# A nanobody against a TfoX family protein

The target is a TfoX family protein from Neisseriales, possibly a single domain of it.

Target sequence: MSRDNGFKEYILNDVLVHLGNIRARAMFSGYGIYWHDAFVALIAEGELYAKANADLKVKYSALGCHPFSYAKSDGKITEMNYMSVDEASLEDPRMIKARFEEALDVALQAPKKPSRKINKKPKLK

Starting nanobody, numbered sequentially along the chain: DVQLQESGGGLVQAGGSLRLSCAASGSIFKFYAMGWWRQAPGKEREFVARIFRNGRIRLADSVKGRFTISIDSAENTLALQMNRLKPEDTAVYYCFAFLRRRYWGQGTQVTVSS

Folding the sequences together gives this model.
């Protein structure tokens, strides 16, 4: 039947347990994950997604990962710059740390200027 | 506190089978995840298999098609059925369980001879 927060708790307290400065916040469609105060990953529909630039999307698509997408109210599908995390990384502390370091790099190097397709995300206080 | 106890290890010839069991203090169904890791001499621990409470299973590529993970509700145990064993499967096998944090068993030795 329905599951509660099990996957989120497993991700935060087992998969990511060795990473300091991890915080999660509820989002409209799941949970946002912050590392060193940067938004680097999200949990939606029982999956973990990590922030990815264009190069990382190519890399992880080749490994069978898929982008996070959602439907807007007008029916259009919006693809976010987040790629699913492969199973090997979920079970290997060094691989998951490296995956999160890539995501942090993307988050810290991304431009902060507004864009025409700004998605609403929780603001850090 | 959670205590995990493995059993079923031993010496077996290549091509043979073993069934490992992991008993937990309290009900096994409280854990969101349970599974197995192994460590060969001089090597780091490596993932073998995991099962979520909802039945979702992941196996390491090296054991797919040979190993099966399951929960035995009647015995209140996690099981690992290991078939077509190879010398490369020789290791100490550790049970783990997750309930708000990860708990480990003490390990059981599996030795596969040629």
């Amino acid at each position: 039947m329905s599951r509660d927060n099990g996957f989120k708790e497993y991700i935060l307290n087992d998969v990511l347990v060795h990473l300091g400065n991890i915080r999660a916040r509820a989002m409209f469609s799941g949970y946002g994950i912050y590392w060193h105060d940067a938004f680097v990953a999200l949990i939606a529909e029982g999956e973990l997604y990590a922030k990815a630039n264009a190069d990382l999307k190519v890399k992880y698509s080749a490994l069978g990962c898929h982008p996070f997408s959602y439907a807007k109210s007008d029916g259009k599908i919006t693809e976010m710059n987040y790629m699913s995390v492969d199973e090997a990384s979920l079970e290997d502390p060094r691989m998951i740390k490296a995956r999160f370091e890539e995501a942090l790099d993307v988050a810290l190097q991304a431009p902060k200027k507004p864009s025409r397709k700004i998605n609403k995300k929780p603001k850090l206080k | 506190d959670v205590q995990l106890q493995e059993s079923g290890g031993g010496l077996v010839q290549a091509g043979g089978s073993l069934r490992l069991s992991c008993a937990a203090s309290g009900s096994i169904f409280k854990f969101y995840a349970m599974g197995w890791w192994r460590q060969a001499p001089g090597k780091e621990r490596e993932f073998v298999a995991r099962i979520f409470r909802n039945g979702r299973i992941r196996l390491a590529d090296s054991v797919k098609g040979r190993f099966t993970i399951s929960i035995d509700s009647a015995e209140n145990t996690l099981a690992l059925q290991m078939n077509r064993l190879k010398p490369e499967d020789t290791a100490v096998y550790y049970c783990f369980a997750f309930l708000r944090r990860r708990y480990w068993g003490q390990g059981t030795q599996v030795t596969v001879s040629s």

All structures and changes in binding described here are predictions, and none has been measured.

## Arginine in place of Phe98

The first mutant has arginine in place of the binder's Phe98, in CDR3, and is predicted to bind far worse than the starting design, which serves as the reference. Phe98 lies against Glu9, Tyr10, Asn13 and Asp14 on a target helix. With arginine, the complex cannot be modelled reliably. The nearby acids might seem to invite a positive charge, but a flexible, charged chain is probably a poor substitute for a flat ring.

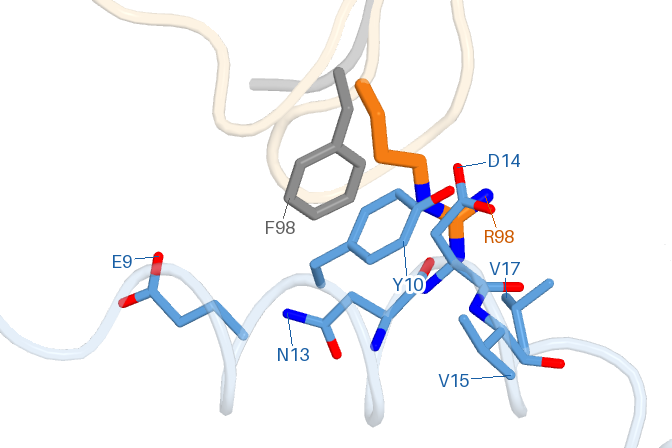
Arginine (orange) in place of Phe98 (gray), overlaid on the reference pose, with target residues including Glu9, Tyr10, Asn13 and Asp14 in blue. In every panel, a dashed line is a polar contact in that particular model; the text follows the consensus of the predictions, so the two can differ.

## Tryptophan in place of Arg53 and Phe98

With tryptophan in place of both Arg53, in CDR2, and Phe98, the predicted effect is negative. Arg53 has no consistent partner, whereas Trp53 reaches the target's Arg3 and Phe7. Trp98 still meets Glu9, Tyr10 and Asp14 and forms a hydrogen bond to Asp14, but loses Asn13. The binder's Phe52 also picks up the target's Leu90. These added contacts do not explain the decline, and neither edit can be blamed individually.

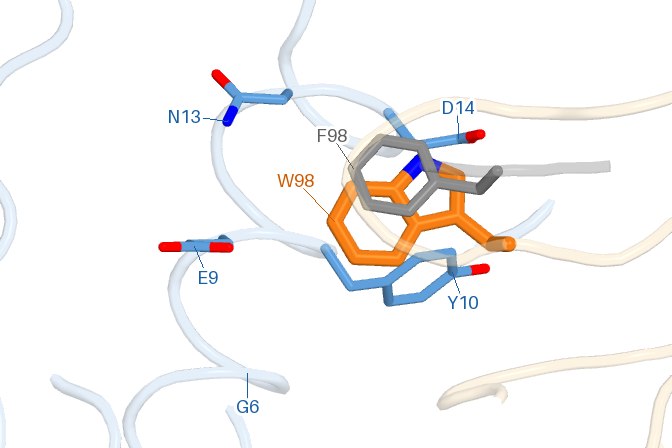
Tryptophan in place of Phe98, beside the target's Glu9, Tyr10, Asn13 and Asp14.

## Aspartate in place of Arg53

Aspartate in place of Arg53 scores below the reference. The arginine makes no lasting contact and the mutant's pose is uncertain, so no particular interaction accounts for the result. Reversing a charge may be unfavorable near such an acidic target surface.

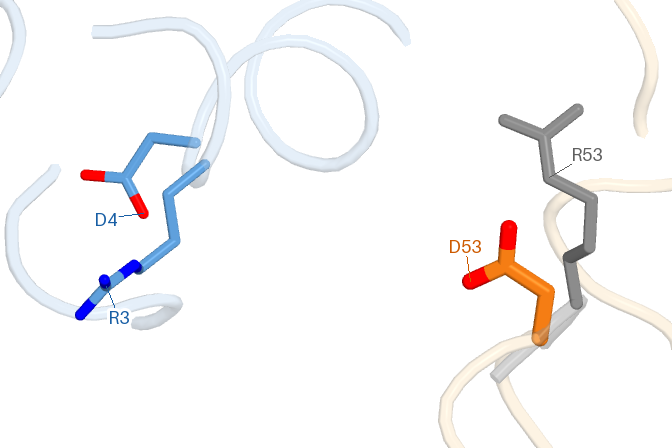
Aspartate in place of Arg53, near the target's Arg3 and Asp4.

## Arginine in place of Tyr32

Arginine in place of Tyr32, in CDR1, is predicted to be severely damaging. The tyrosine covers the target's Gly6, Phe7 and Tyr10, and the mutant finds no convincing placement. Glycine leaves an open spot on a helix where a ring can settle, here next to aromatic neighbors. Such a patch probably offers little to a charged group.

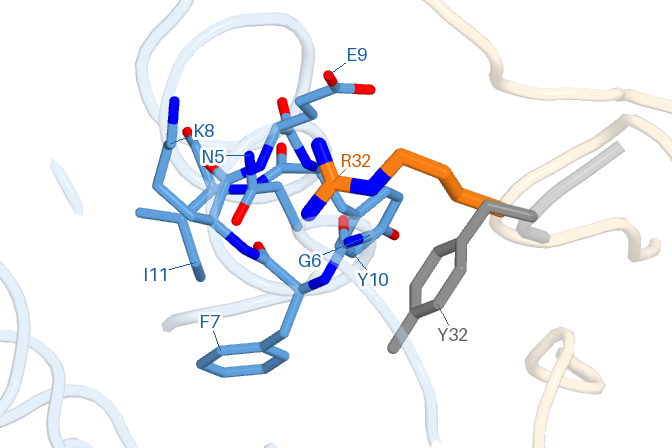
Arginine in place of Tyr32, overlaid on the reference pose near the target's Gly6, Phe7 and Tyr10.

## Tyrosine in place of Phe98

The mutant with tyrosine in place of Phe98 is predicted to bind worse. Only a hydroxyl is added, yet the fit against the target's Glu9, Tyr10, Asn13 and Asp14 gives way to an unreliable pose. The ring's tip may lack room or a suitable hydrogen-bonding partner.

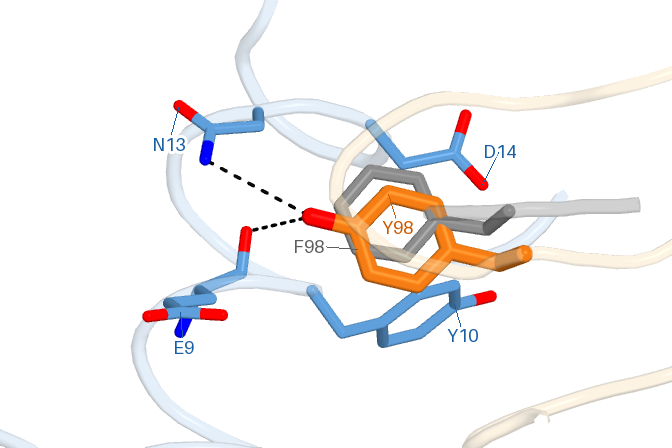
Tyrosine in place of Phe98, with the target's Glu9, Tyr10, Asn13 and Asp14.

## Alanine in place of Phe52

For alanine in place of Phe52, in CDR2, the predicted effect is strongly negative. Phe52 rests on the target's Tyr10, as do the binder's Tyr32, Ala33 and Phe98. The mutant has no dependable pose, plausibly because a methyl group leaves a gap in this aromatic cluster.

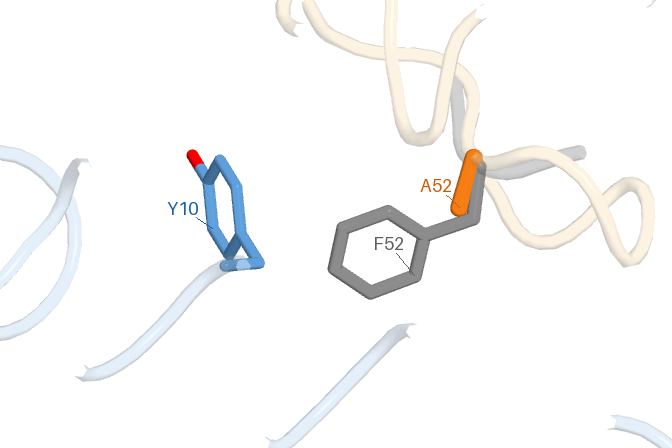
Alanine in place of Phe52, overlaid on the reference pose beside the target's Tyr10.

## Arginine in place of Phe52

Arginine in place of Phe52 scores below the reference. The ring contact with the target's Tyr10 is given up, and the new arrangement is too uncertain to interpret. Arginine has the bulk that alanine lacks, so size alone seems insufficient here. The starting design remains the reference.

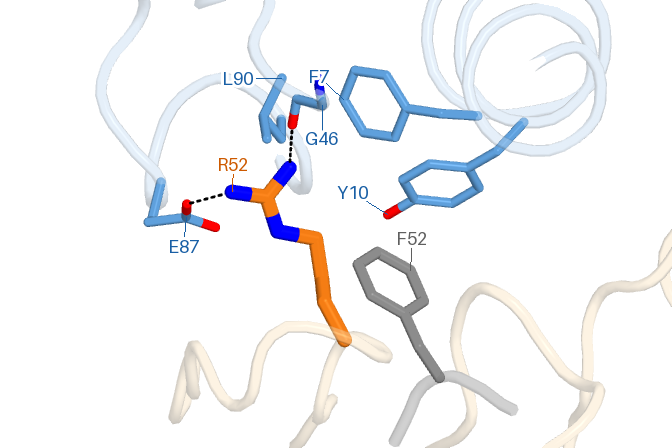
Arginine in place of Phe52, among the target's Phe7, Tyr10, Gly46, Glu87 and Leu90.

## Phenylalanine in place of Tyr32

Phenylalanine in place of Tyr32 is predicted to be advantageous, and this mutant becomes the reference. The ring keeps its contacts with the target's Gly6, Phe7 and Tyr10, while the backbone of the binder's Arg100 gains a hydrogen bond to the target's Asn13. Burying a hydroxyl without a partner is costly, so removing it may let the ring sit more comfortably.

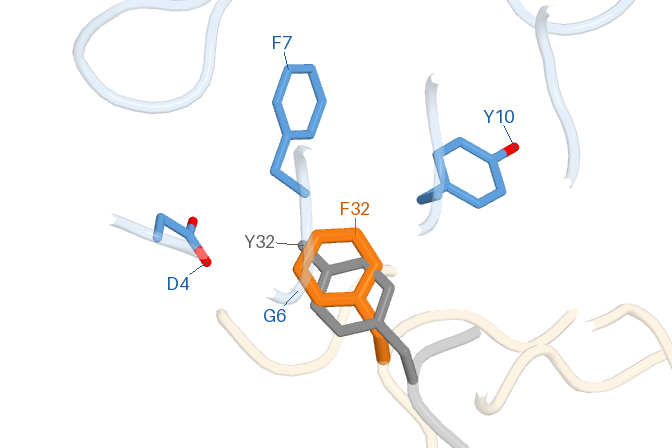
Phenylalanine in place of Tyr32, against the target's Gly6, Phe7 and Tyr10.

## Tyrosine in place of Phe52

With tyrosine in place of Phe52, the nanobody is predicted to bind far worse. In the current reference, Phe52 touches both Phe7 and Tyr10 of the target, but the mutant cannot be placed with confidence. Since aromatic character is preserved, the likely difficulty is the hydroxyl's extra length or polarity.

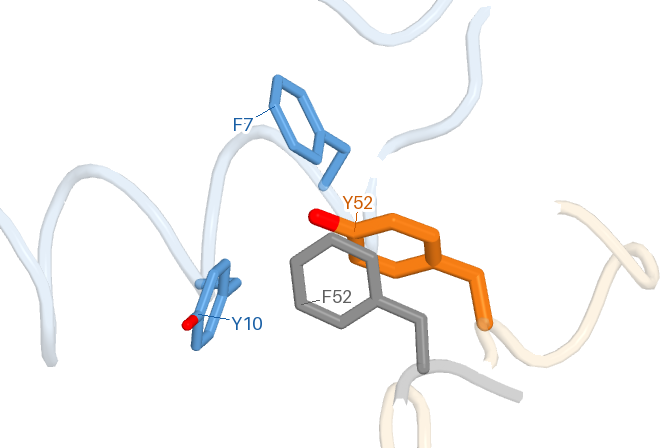
Tyrosine in place of Phe52, next to the target's Phe7 and Tyr10.

## Arginine in place of Phe52, tyrosine in place of Arg58

Combining arginine in place of Phe52 with tyrosine in place of Arg58, both in CDR2, is predicted to be highly damaging. Arg52 keeps the target's Phe7 but leaves Tyr10, forming a salt bridge with Glu87 and a hydrogen bond to the backbone of Gly46. The binder's Arg56 loses its own bond to that backbone, and its Arg102 gains a salt bridge with the target's Glu91.

Tyr58 lies against the target's Glu87 and Ala88, as Arg58 did. Given its earlier result alone, Arg52 is the likelier cause: it seems to abandon the aromatic cluster and compete with Arg56.

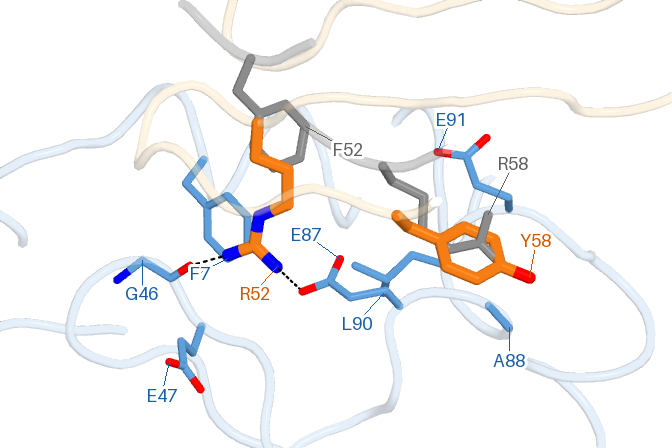
Arginine in place of Phe52 and tyrosine in place of Arg58, with target residues including Phe7, Gly46, Glu87 and Ala88.

## Glutamine in place of Arg50, tyrosine in place of Phe98

This mutant has glutamine in place of Arg50, in CDR2, and tyrosine in place of Phe98, and it scores far below the reference. Arg50 forms salt bridges with the target's Glu87 and Glu91, which neutral glutamine cannot reproduce. No reliable pose emerges. The lost charge probably matters, but Tyr98 was already unfavorable alone, so the shares are unclear.

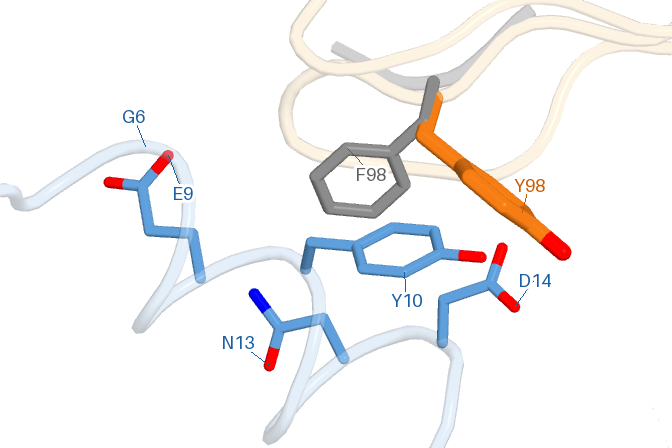
Tyrosine in place of Phe98, overlaid on the reference pose near the target's Glu9, Tyr10, Asn13 and Asp14.

## Phenylalanine in place of Arg56

The predicted effect of phenylalanine in place of Arg56, in CDR2, is strongly negative. Arg56 links the backbone of the target's loop residue Gly46, through a hydrogen bond, to Glu87, through a salt bridge. Phenylalanine can supply neither interaction, and the modelled complex becomes unreliable. This site appears to need a positively charged donor.

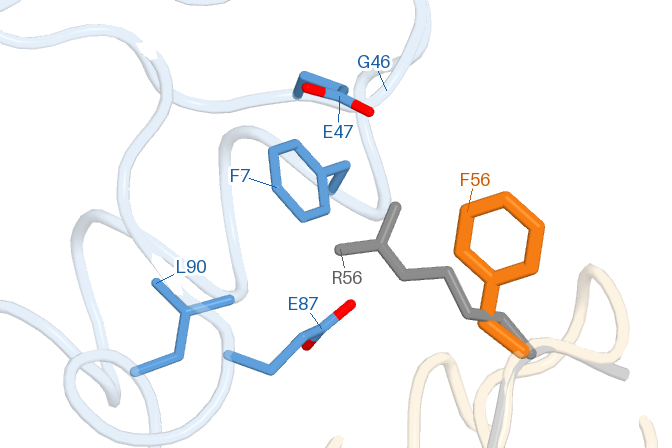
Phenylalanine in place of Arg56, overlaid on the reference pose near the target's Gly46, Glu47 and Glu87.

## Threonine in place of Arg58

Threonine in place of Arg58 is predicted to bind worse. It still touches the target's Glu87 and adds a hydrogen bond to it, but no longer reaches Ala88. The new bond apparently fails to compensate for the shorter side chain's reduced coverage of the helix.

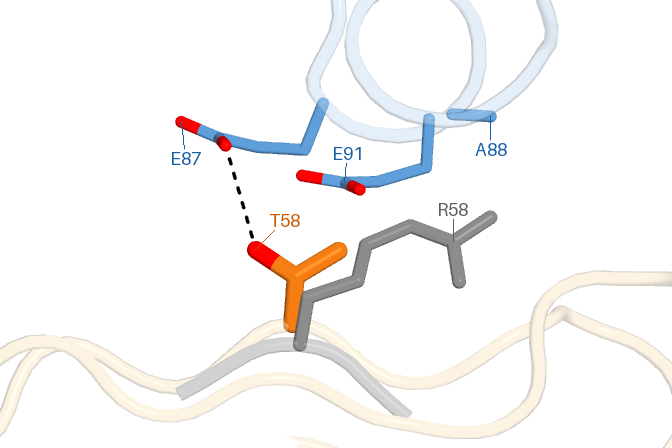
Threonine in place of Arg58, beside the target's Glu87, Ala88 and Glu91.

## Histidine in place of Phe32, tyrosine in place of Phe98

Histidine in place of Phe32, together with tyrosine in place of Phe98, scores far below the reference. Both original rings flank the target's Tyr10, and both replacements are more polar. The mutant has no trustworthy pose. Histidine may suit the target's Gly6 and Phe7 poorly, although its effect cannot be separated from that of Tyr98.

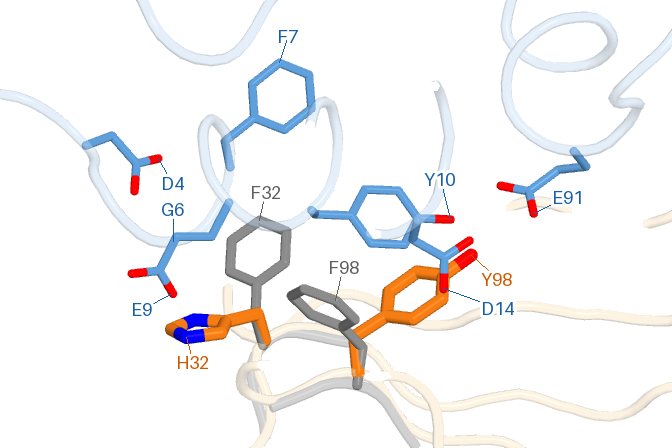
Histidine in place of Phe32 and tyrosine in place of Phe98, overlaid on the reference pose around the target's Gly6, Phe7, Tyr10 and Asp14.

## Serine in place of Phe29 and Ile57

With serine in place of both Phe29, in CDR1, and Ile57, in CDR2, the nanobody is predicted to bind better, and both edits pass into the reference. Neither position holds a steady contact with the target before or after, though the binder's Arg58 gains a salt bridge with the target's Glu91. The benefit may come indirectly from how the loops settle, and it cannot be assigned to either serine.

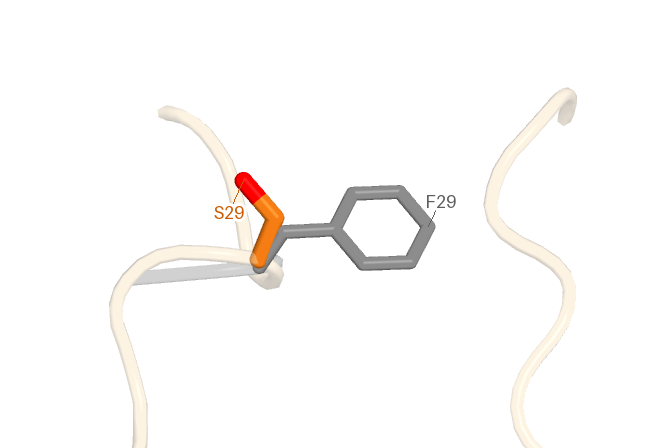
Serine in place of Phe29, with no target residue close enough to be drawn.

## Tyrosine in place of Phe32 and Phe52

Tyrosine in place of both Phe32 and Phe52 is predicted to be very damaging. Each phenylalanine contacts the target's Phe7 and Tyr10, and with the added hydroxyls no convincing pose remains. This agrees with the earlier single edits, which favored phenylalanine over tyrosine at each position.

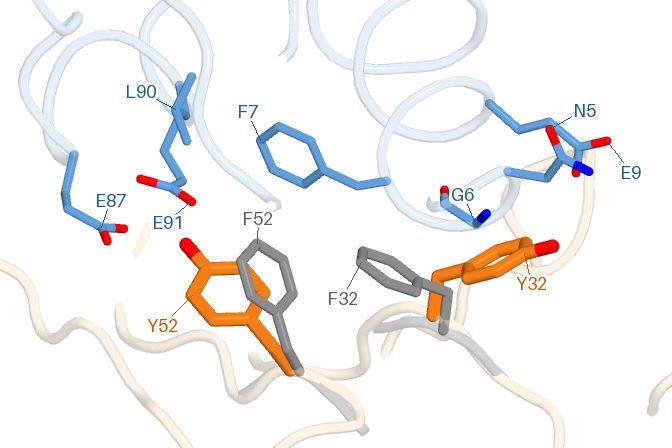
Tyrosine in place of Phe32 and Phe52, overlaid on the reference pose with target residues including Gly6, Phe7, Glu87 and Leu90.

## Tyrosine in place of Arg58

Tyrosine in place of Arg58 scores above the reference and is carried forward. It keeps the packing against the target's Glu87 and Ala88 but gives up the salt bridge with Glu91, against which the binder's Arg50 now packs. A broad ring may cover this helix better than either flexible arginine or short threonine. The result also supports Arg52 as the main problem in the earlier pairing, though the reference has changed since.

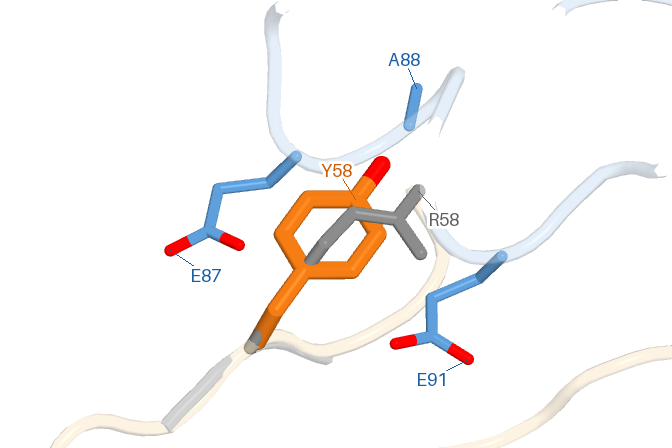
Tyrosine in place of Arg58, with the target's Glu87, Ala88 and Glu91.

## What the target wants from a binder

The best design carries Ser29, Phe32, Ser57 and Tyr58. It is predicted to bind far better than the starting nanobody, and its interface is modelled with confidence.

Final sequence: DVQLQESGGGLVQAGGSLRLSCAASGSISKFFAMGWWRQAPGKEREFVARIFRNGRSYLADSVKGRFTISIDSAENTLALQMNRLKPEDTAVYYCFAFLRRRYWGQGTQVTVSS

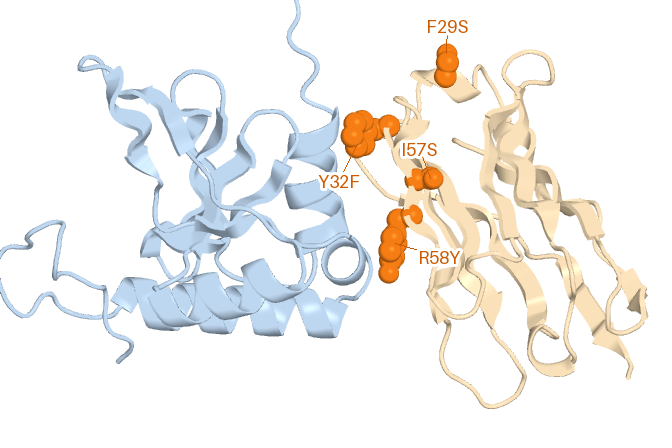
The final complex, with the target in pale blue, the binder in pale orange and the side chains that differ from the start as orange spheres.

On the target helix bearing Gly6, Phe7 and Tyr10, the predictions favor plain aromatic rings: phenylalanine at binder positions 32, 52 and 98. Ala33 also touches Tyr10, and the binder's Arg102 pairs with Asp14 further along.

Around the target's Glu87 and Glu91, they favor keeping the binder's Arg50 and Arg56, the latter also bonding to the Gly46 backbone. Framework residue Phe47 rests on Glu91. Position 58 does best with tyrosine spanning Glu87 and Ala88, and the serines at 29 and 57 are favored as a pair despite making no steady contact.

The predictions argue against hydroxyls or positive charges on the aromatic trio, a small residue at 52 or 58, an acid at 53, and a nonpolar ring at 56. New hydrogen bonds or salt bridges do not appear to repay the loss of well-fitted packing.